# Side-chain swaps in a minibinder for a TusA family sulfurtransferase

The target is a sulfurtransferase TusA family protein from Streptomyces.

Target sequence: MCAASPAASSDATAPDDSVRAVVDAGGEPWSRILVLLERRRCELPLGSVLELHSANPQVRSSVREWCRLTGSTLLAEEETGDVSAYRIKLPPPPVHGTPTPFPVPKPESP

Starting binder: SLEYEYRRLRRRAIRVAKRAIKKHGDSEEIRVLISFLFSLIKKMKESIDNPEEFLRIKNYASNMMEMLAQ

A model of the two together, with the target as the first chain:
């Protein structure tokens, strides 16, 4: 409940590229990274930015594919030595002039 | 038909989920993976009119099911 009512003015105008969570996956395979990303996607507000750190170069295409499938945006990809940092913006809420009658956190309603 | 493919994969997903819980235990991690798998199956149903998107989601779900089966 504390996360639901912060100071209205400062939270409502959070910076566009502010990283809300960092996922340090080390050399984990994609199956592990997917679990971590899905946890953060469920925990974070829509439109939040998270950053994935991975030392596994084979996951790059999987990260791109995950972004496409979830509607997320890959904002940046930086390599520092053997570690890649993927900055990912989660999909925005559906507010492009279309009224959102109720916030549905998950698409599990029949 | 894509509707048949959807139903077939949904049945497989149920079987894979049951086996994964039995093999790895009913952990929070396994529940997250299973939840995401079924959200993909639902998106496949919603994408019956878009074969490219349906196939992309199907491939992703199939890879998840192979991972869960190991």
């Amino acid at each position: 409940m504390c996360a639901a009512s912060p100071a209205a003015s400062s939270d409502a105008t959070a910076p566009d590229d502010s990283v809300r969570a960092v996922v340090d996956a080390g050399g984990e395979p994609w199956s592990r990274i997917l679990v971590l990303l899905e946890r953060r996607r469920c925990e974070l507000p829509l439109g939040s930015v998270l950053e994935l750190h991975s030392a596994n170069p084979q996951v790059r295409s999987s990260v791109r594919e995950w972004c496409r499938l979830t509607g997320s945006t890959l904002l940046a990809e930086e390599e520092t030595g053997d570690v890649s940092a993927y900055r990912i913006k989660l999909p925005p809420p559906p507010v492009h002039g279309t009224p959102t009658p109720f916030p549905v956190p998950k698409p599990e309603s029949p | 038909s894509l509707e048949y493919e959807y139903r077939r994969l949904r049945r497989r997903a149920i079987r894979v989920a049951k086996r994964a819980i039995k093999k790895h235990g009913d952990s929070e991690e396994i529940r997250v993976l299973i939840s995401f798998l079924f959200s993909l199956i639902k998106k496949m149903k919603e994408s019956i009119d878009n074969p490219e998107e349906f196939l992309r989601i199907k491939n992703y779900a199939s890879n998840m099911m192979e991972m869960l089966a190991q």

All structures and binding effects here are computed estimates, still to be confirmed by experiment.

## Trial 1

Do E28D and L33I make the binder bind better? No, predicted binding stays about the same. On the binder's second helix, the shorter Asp28 loses the salt bridge to target Arg39, while Ile33 rests against target Val35 as leucine did. That bridge seems dispensable, and the starting design remains the running best.

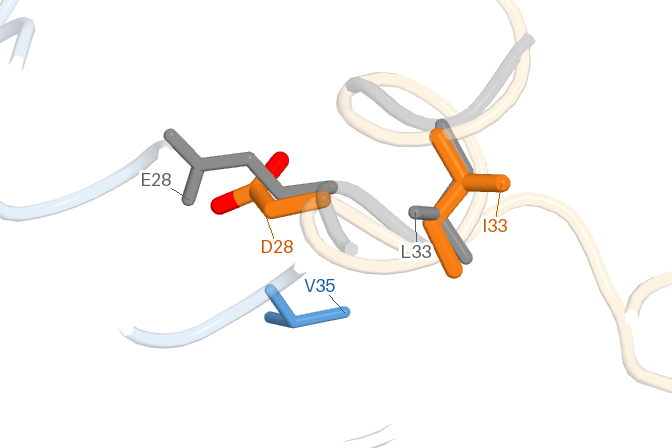
L33I and E28D with target Val35, the old binder laid onto the new pose; old side chains are gray, new ones orange and target residues blue. In every panel, a dashed line is a polar contact in that particular model; some don't hold up in repeat predictions, and the text doesn't count them.

## Trial 2

True or false: E28Q, E29I and Y60H strengthen binding. False; predicted binding weakens, with no reliable placement of the binder. The glutamates had paired with target Arg39 and Arg32, and Tyr60, on the third helix, had grazed target Trp30, Trp66 and Leu69. Removing both charges may hurt, but histidine could share the blame.

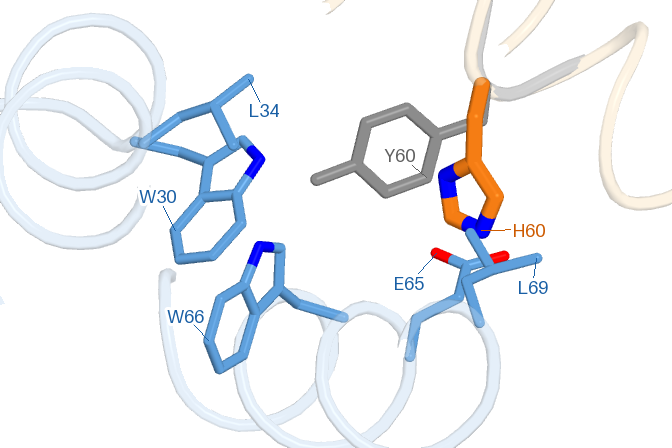
Y60H laid onto the earlier pose, with target Trp30, Leu34, Glu65, Trp66 and Leu69.

## Trial 3

Would you rate the S35K, K42R version above the running best? The prediction puts them on par. Binder position 35 makes no lasting contact either way, and Arg42 reaches Pro103 in the target's tail. That extra touch apparently adds little, and neither swap is kept.

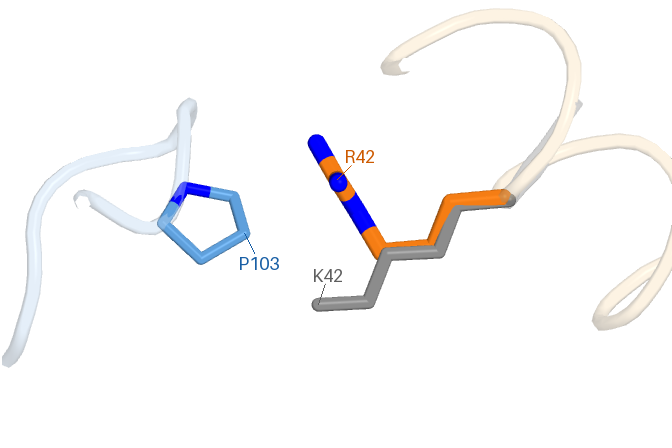
K42R with target Pro103, the old binder laid onto the new pose.

## Trial 4

Do R10K and Y60F improve binding? Yes, predicted binding rises sharply, and this becomes the running best. Position 10, on the first helix, stays out of contact. Where tyrosine only brushed the target, Phe60 settles against its Trp30, Ser62, Glu65 and Leu69. Binder Phe36 also gains target Thr70, and binder Ile57 gains Leu69. A ring without a hydroxyl plausibly suits this largely nonpolar patch, though the swaps are not tested separately.

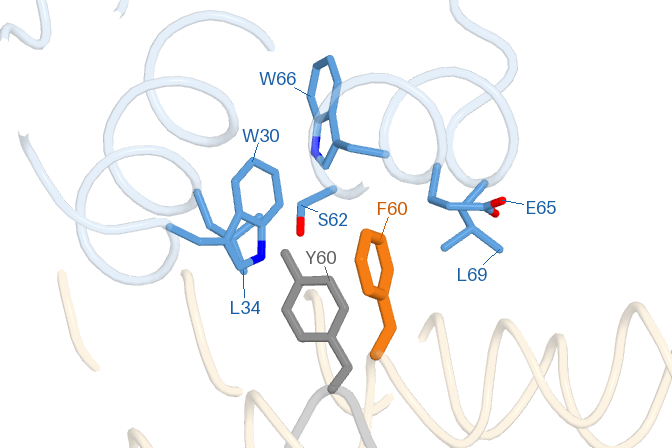
Y60F with target Trp30, Leu34, Ser62, Glu65, Trp66 and Leu69.

## Trial 5

True or false: F36A, F60V and M67E strengthen binding. False; predicted binding is far weaker, and the binder's position becomes uncertain. Phe36 had covered target Leu34, Glu38, Trp66 and Thr70, Phe60 the Trp30 patch, and Met67 target Ser31. Shrinking both rings and charging position 67 probably strips away too much nonpolar surface.

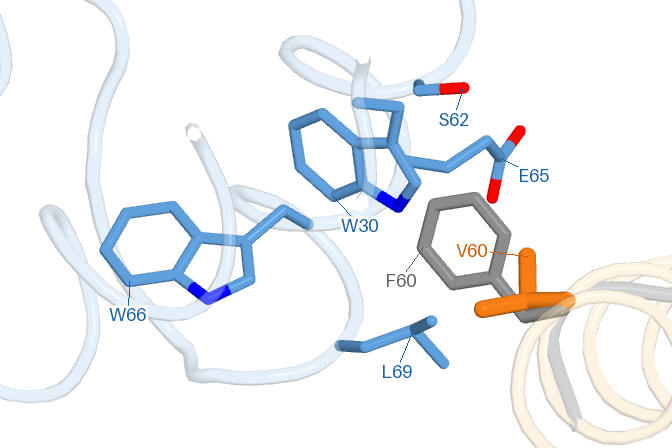
F60V laid onto the earlier pose, with target Trp30, Ser62, Glu65, Trp66 and Leu69.

## Trial 6

How does the L9M, K42R, F60Y version compare with the running best? It is predicted to be a poorer binder. Positions 9 and 42 make no stable contact. Tyr60 hydrogen-bonds to target Trp30 and meets Trp66 but leaves Ser62, and binder Arg56 loses its salt bridge to target Glu65. A new hydrogen bond need not pay off, perhaps because the hydroxyl must give up water to form it.

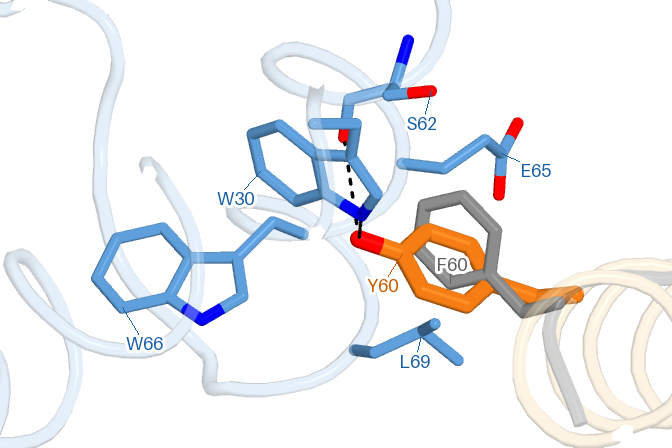
F60Y with target Trp30, Ser62, Glu65, Trp66 and Leu69.

## Trial 7

Do E29M and E53D help the binder? No, it is predicted to bind worse, and its pose shifts. Met29 keeps the contact with target Val35 but cannot replace the salt bridges to Arg32 and Arg39. On the third helix, Asp53 loses the bridge to target Arg68. The acids may have helped hold the binder in register.

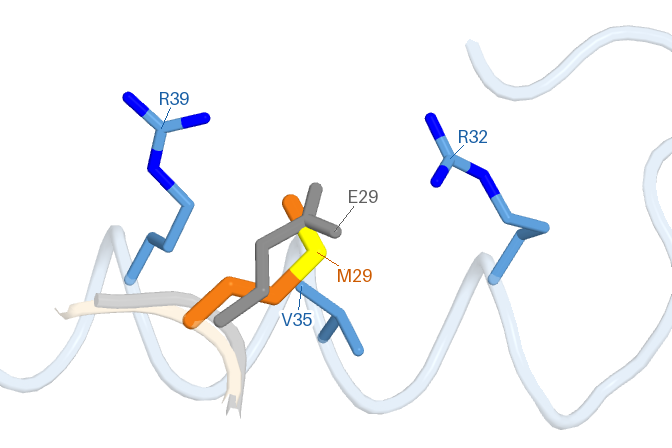
E29M with target Arg32, Val35 and Arg39, the old binder laid onto the new pose.

## Trial 8

True or false: E53D and F60R strengthen binding. False; modelled binding gets weaker. Asp53 only skims target Arg68, and Arg60 keeps just Glu65 from phenylalanine's former neighbours. Binder Phe36 also leaves target Thr70, and binder Lys43 loses its hydrogen bond to the target's Leu69 backbone. A flexible, charged chain seems a poor substitute for the ring, even beside a glutamate.

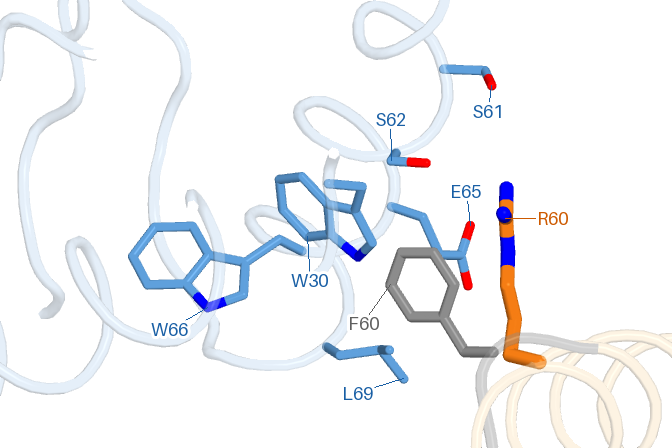
F60R with target Trp30, Ser61, Ser62, Glu65, Trp66 and Leu69.

## Trial 9

Is the E29Y, F36K, E53Q version the better binder? No, it is predicted to be much poorer, with no dependable docking. The swaps remove acids that paired with target arginines and put a charge where Phe36 lay against target Leu34 and Trp66. Each could contribute.

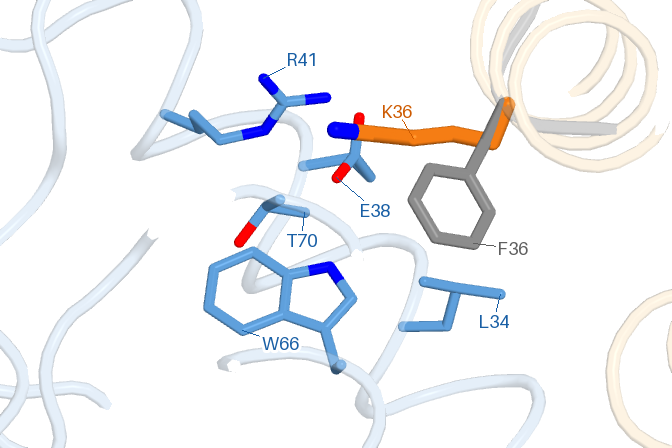
F36K laid onto the earlier pose, with target Leu34, Glu38, Arg41, Trp66 and Thr70.

## Trial 10

Do I14R, K22R and E53K raise binding? No, predicted binding is about level, and the running best stands. The first-helix swaps do not engage the target. Lys53 gives up the salt bridge to target Arg68, while binder Lys43 loses its backbone hydrogen bond and Phe60 leaves target Ser62. Since even charge reversal is tolerated here, the Glu53 bridge is unlikely to explain the earlier losses by itself.

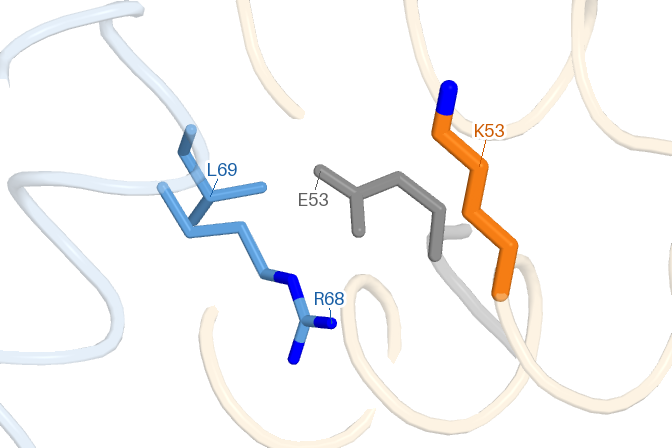
E53K with target Arg68 and Leu69.

## Trial 11

True or false: L40M and M64Y strengthen binding. False; computed binding falls. Met40 still meets target Leu69, and Tyr64 adds target Trp30 to methionine's contact with Leu34. But binder Phe36 trades Thr70 for Leu69, and Lys43 loses its backbone hydrogen bond. The new side chains may disturb their neighbours' fit.

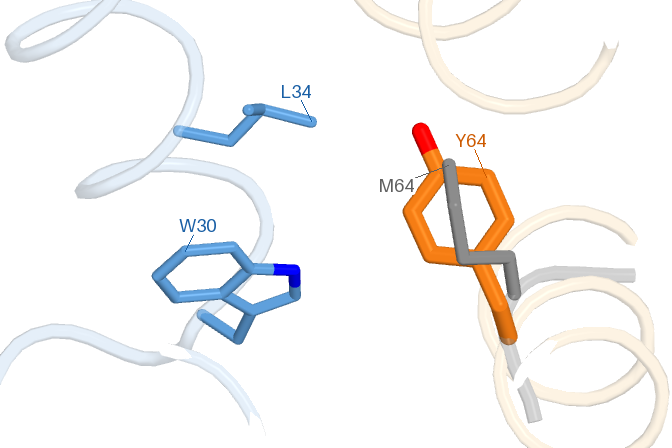
M64Y with target Trp30 and Leu34, the old binder laid onto the new pose.

## Trial 12

Would you choose the E29A, K43L, F60W version over the running best? The prediction makes it a far poorer binder, without a trustworthy pose. Ala29 cannot pair with the target's arginines, and Leu43 cannot offer lysine's hydrogen bond to the Leu69 backbone. Tryptophan may also be too large for the space Phe60 filled.

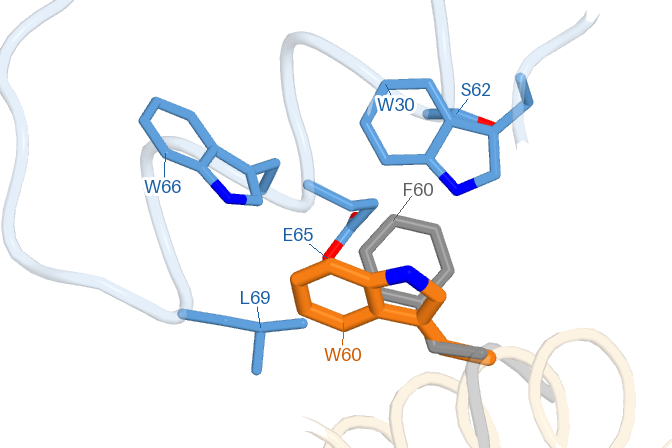
F60W laid onto the earlier pose, with target Trp30, Ser62, Glu65, Trp66 and Leu69.

## Trial 13

Do L33V and F60L make binding tighter? No, predicted binding drops steeply, and the pose moves. Val33 touches target Ser31 instead of Leu34 and Val35, and Leu60 retains only Glu65. Binder Phe36 and Lys43 also lose their holds on Thr70 and the Leu69 backbone. Both replacements are hydrophobic, so size and shape appear to matter too.

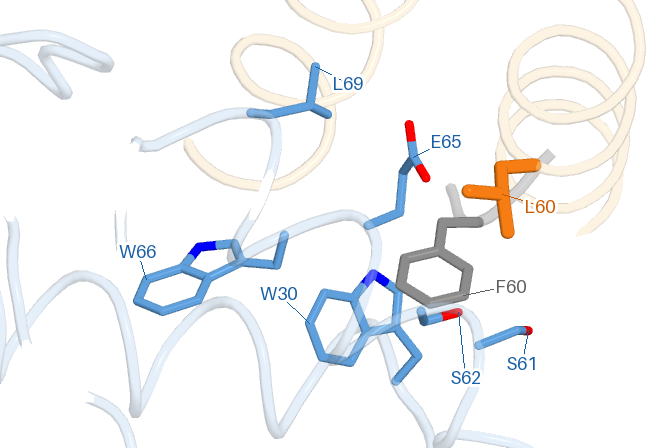
F60L with target Trp30, Ser61, Ser62, Glu65, Trp66 and Leu69.

## Trial 14

True or false: E28Q, L33R and F60S strengthen binding. False; predicted binding is much weaker, and no convincing arrangement emerges. Glu28 was hardly touching target Arg39. The likelier costs are a charge at 33, facing target Leu34 and Val35, and a small polar serine in place of the ring.

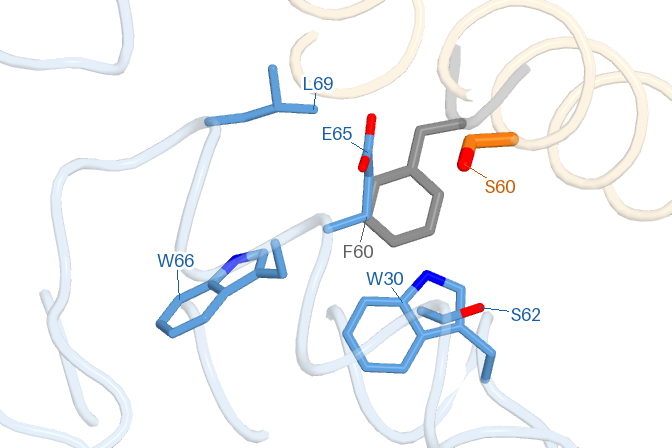
F60S with target Trp30, Ser62, Glu65, Trp66 and Leu69.

## Trial 15

Does the L33E, F36N version outdo the running best? No, it is predicted to bind far worse, and cannot be placed with confidence. Leu33 and Phe36, a helical turn apart, both lay against target Leu34. Polar replacements presumably favor water over that greasy surface.

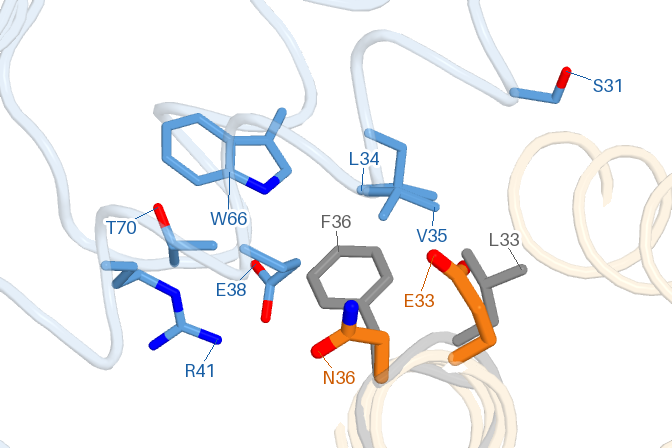
F36N and L33E laid onto the earlier pose, with target Ser31, Leu34, Val35, Glu38, Arg41, Trp66 and Thr70.

## Trial 16

Do S35R and S39F make the binder bind better? Yes, predicted binding goes up, and both enter the running best. Neither second-helix serine had a lasting contact. Arg35 still has none, but Phe39 lies against target Leu69 and Thr70. Binder Leu40 loosens from Leu69, and Lys43 loses its backbone hydrogen bond. The added nonpolar coverage plausibly outweighs those losses.

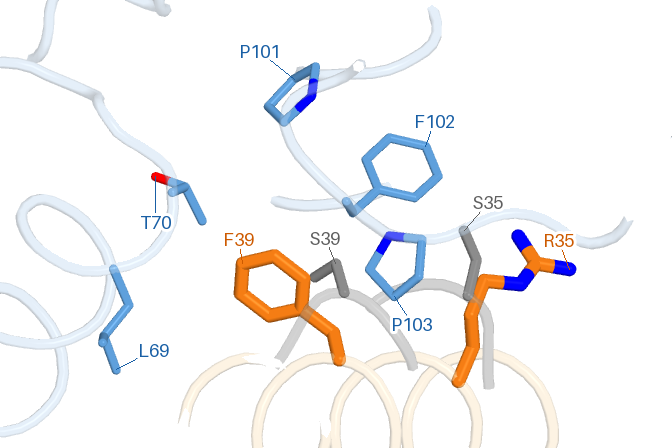
S39F and S35R with target Leu69, Thr70, Pro101, Phe102 and Pro103.

## Trial 17

True or false: L33G, F39Y and E53D strengthen binding. False; predicted binding falls a long way. Tyr39 leaves target Thr70 but hydrogen-bonds to the Leu69 backbone and, like binder Arg35, reaches Pro103. Asp53 loses target Arg68. Gly33 loses target Val35 and scarcely meets Leu34, making it a likely culprit, especially as glycine also destabilizes helices.

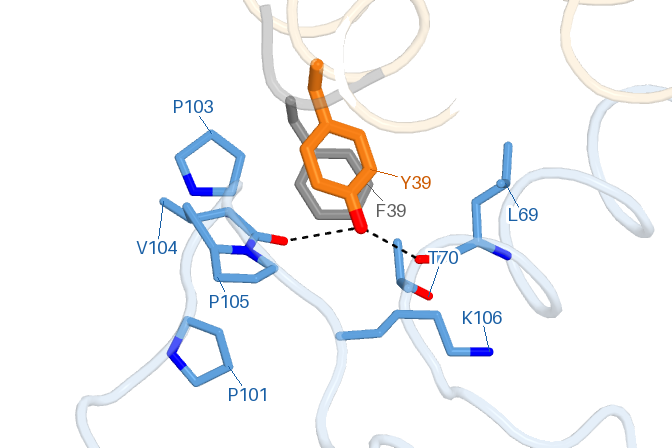
F39Y with target Leu69, Thr70, Pro101, Pro103, Val104, Pro105 and Lys106.

## Trial 18

Is the L40V, K42R, I57T version a better binder than the running best? Yes, by a wide predicted margin, and all three swaps are carried forward. Val40 sits against target Leu69, which leucine only grazed. Thr57 keeps isoleucine's Leu69 contact and adds a hydrogen bond to target Arg68, while Arg42 stays free. Binder Glu29, Lys43 and Met67 also engage target Arg39, Leu69 and Trp30 respectively, though Phe60 leaves Ser62. Smaller side chains may let the helices seat more snugly, but no swap is isolated.

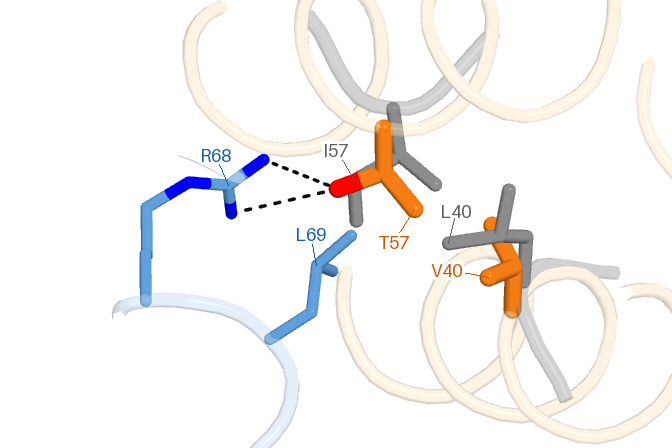
I57T and L40V with target Arg68 and Leu69.

## Trial 19

Do K43I and T57Y improve binding? No, predicted binding is far worse. Ile43 still touches target Leu69. Tyr57 leans on target Arg68 and Leu69 but lacks threonine's hydrogen bond. Binder Phe36 and Phe60 gain Leu69 and Ser62, while Phe39 loses Thr70 and Arg56 no longer lies against Arg68. The bulky ring may crowd this corner.

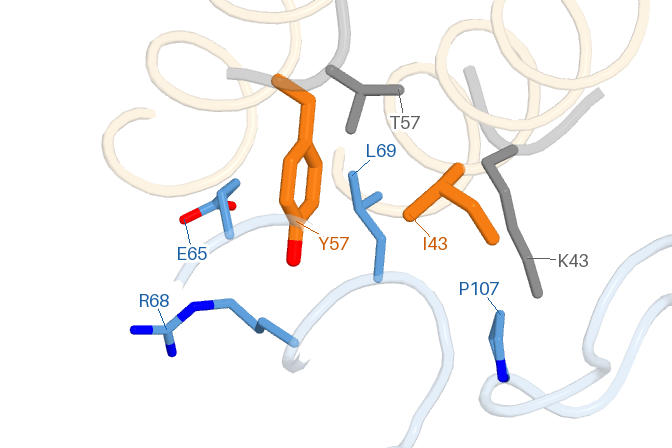
T57Y and K43I with target Glu65, Arg68, Leu69 and Pro107.

## What this target wants

The overall best design comes from trial 18 and carries R10K, S35R, S39F, L40V, K42R, I57T and Y60F. It is predicted to bind far better than the start, with a confidently modelled interface.

Final binder: SLEYEYRRLKRRAIRVAKRAIKKHGDSEEIRVLIRFLFFVIRKMKESIDNPEEFLRTKNFASNMMEMLAQ

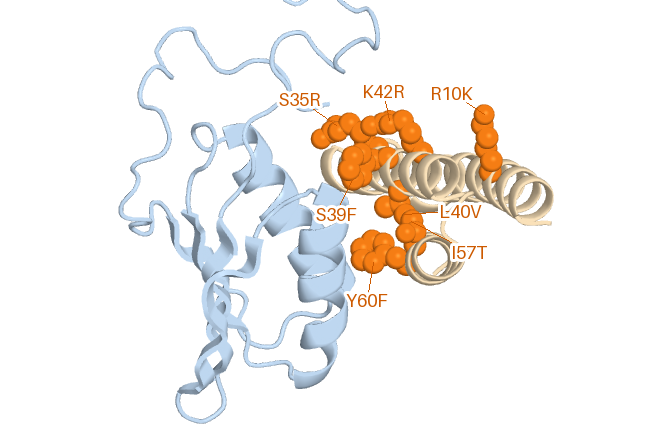
The final complex, with the target pale blue, the binder pale orange and side chains that differ from the start as orange spheres.

The predictions favor a nonpolar centre on the binder's second and third helices. Phe60 covers target Trp30, Glu65 and Leu69, and Phe36 covers Leu34, Glu38, Trp66 and Thr70. Binder Val32 and Leu33 meet target Val35, while Met64 and Met67 meet Leu34 and Trp30 respectively. Around target Leu69, the favored set is Phe39, Lys43 and the compact Val40 and Thr57, the last offering a hydroxyl to Arg68.

At the rim, the predictions favor an acid at binder position 29, facing target Arg32 and Arg39. Binder Arg56 pairs with target Glu65, while the bridges from Glu28 and Glu53 appear more dispensable.

They disfavor small or polar side chains at 33 and 36, bulky rings at 57 and 64, and every tested alternative to phenylalanine at 60. Because swaps always came in groups, these preferences are inferences, best supported where the same pattern recurs.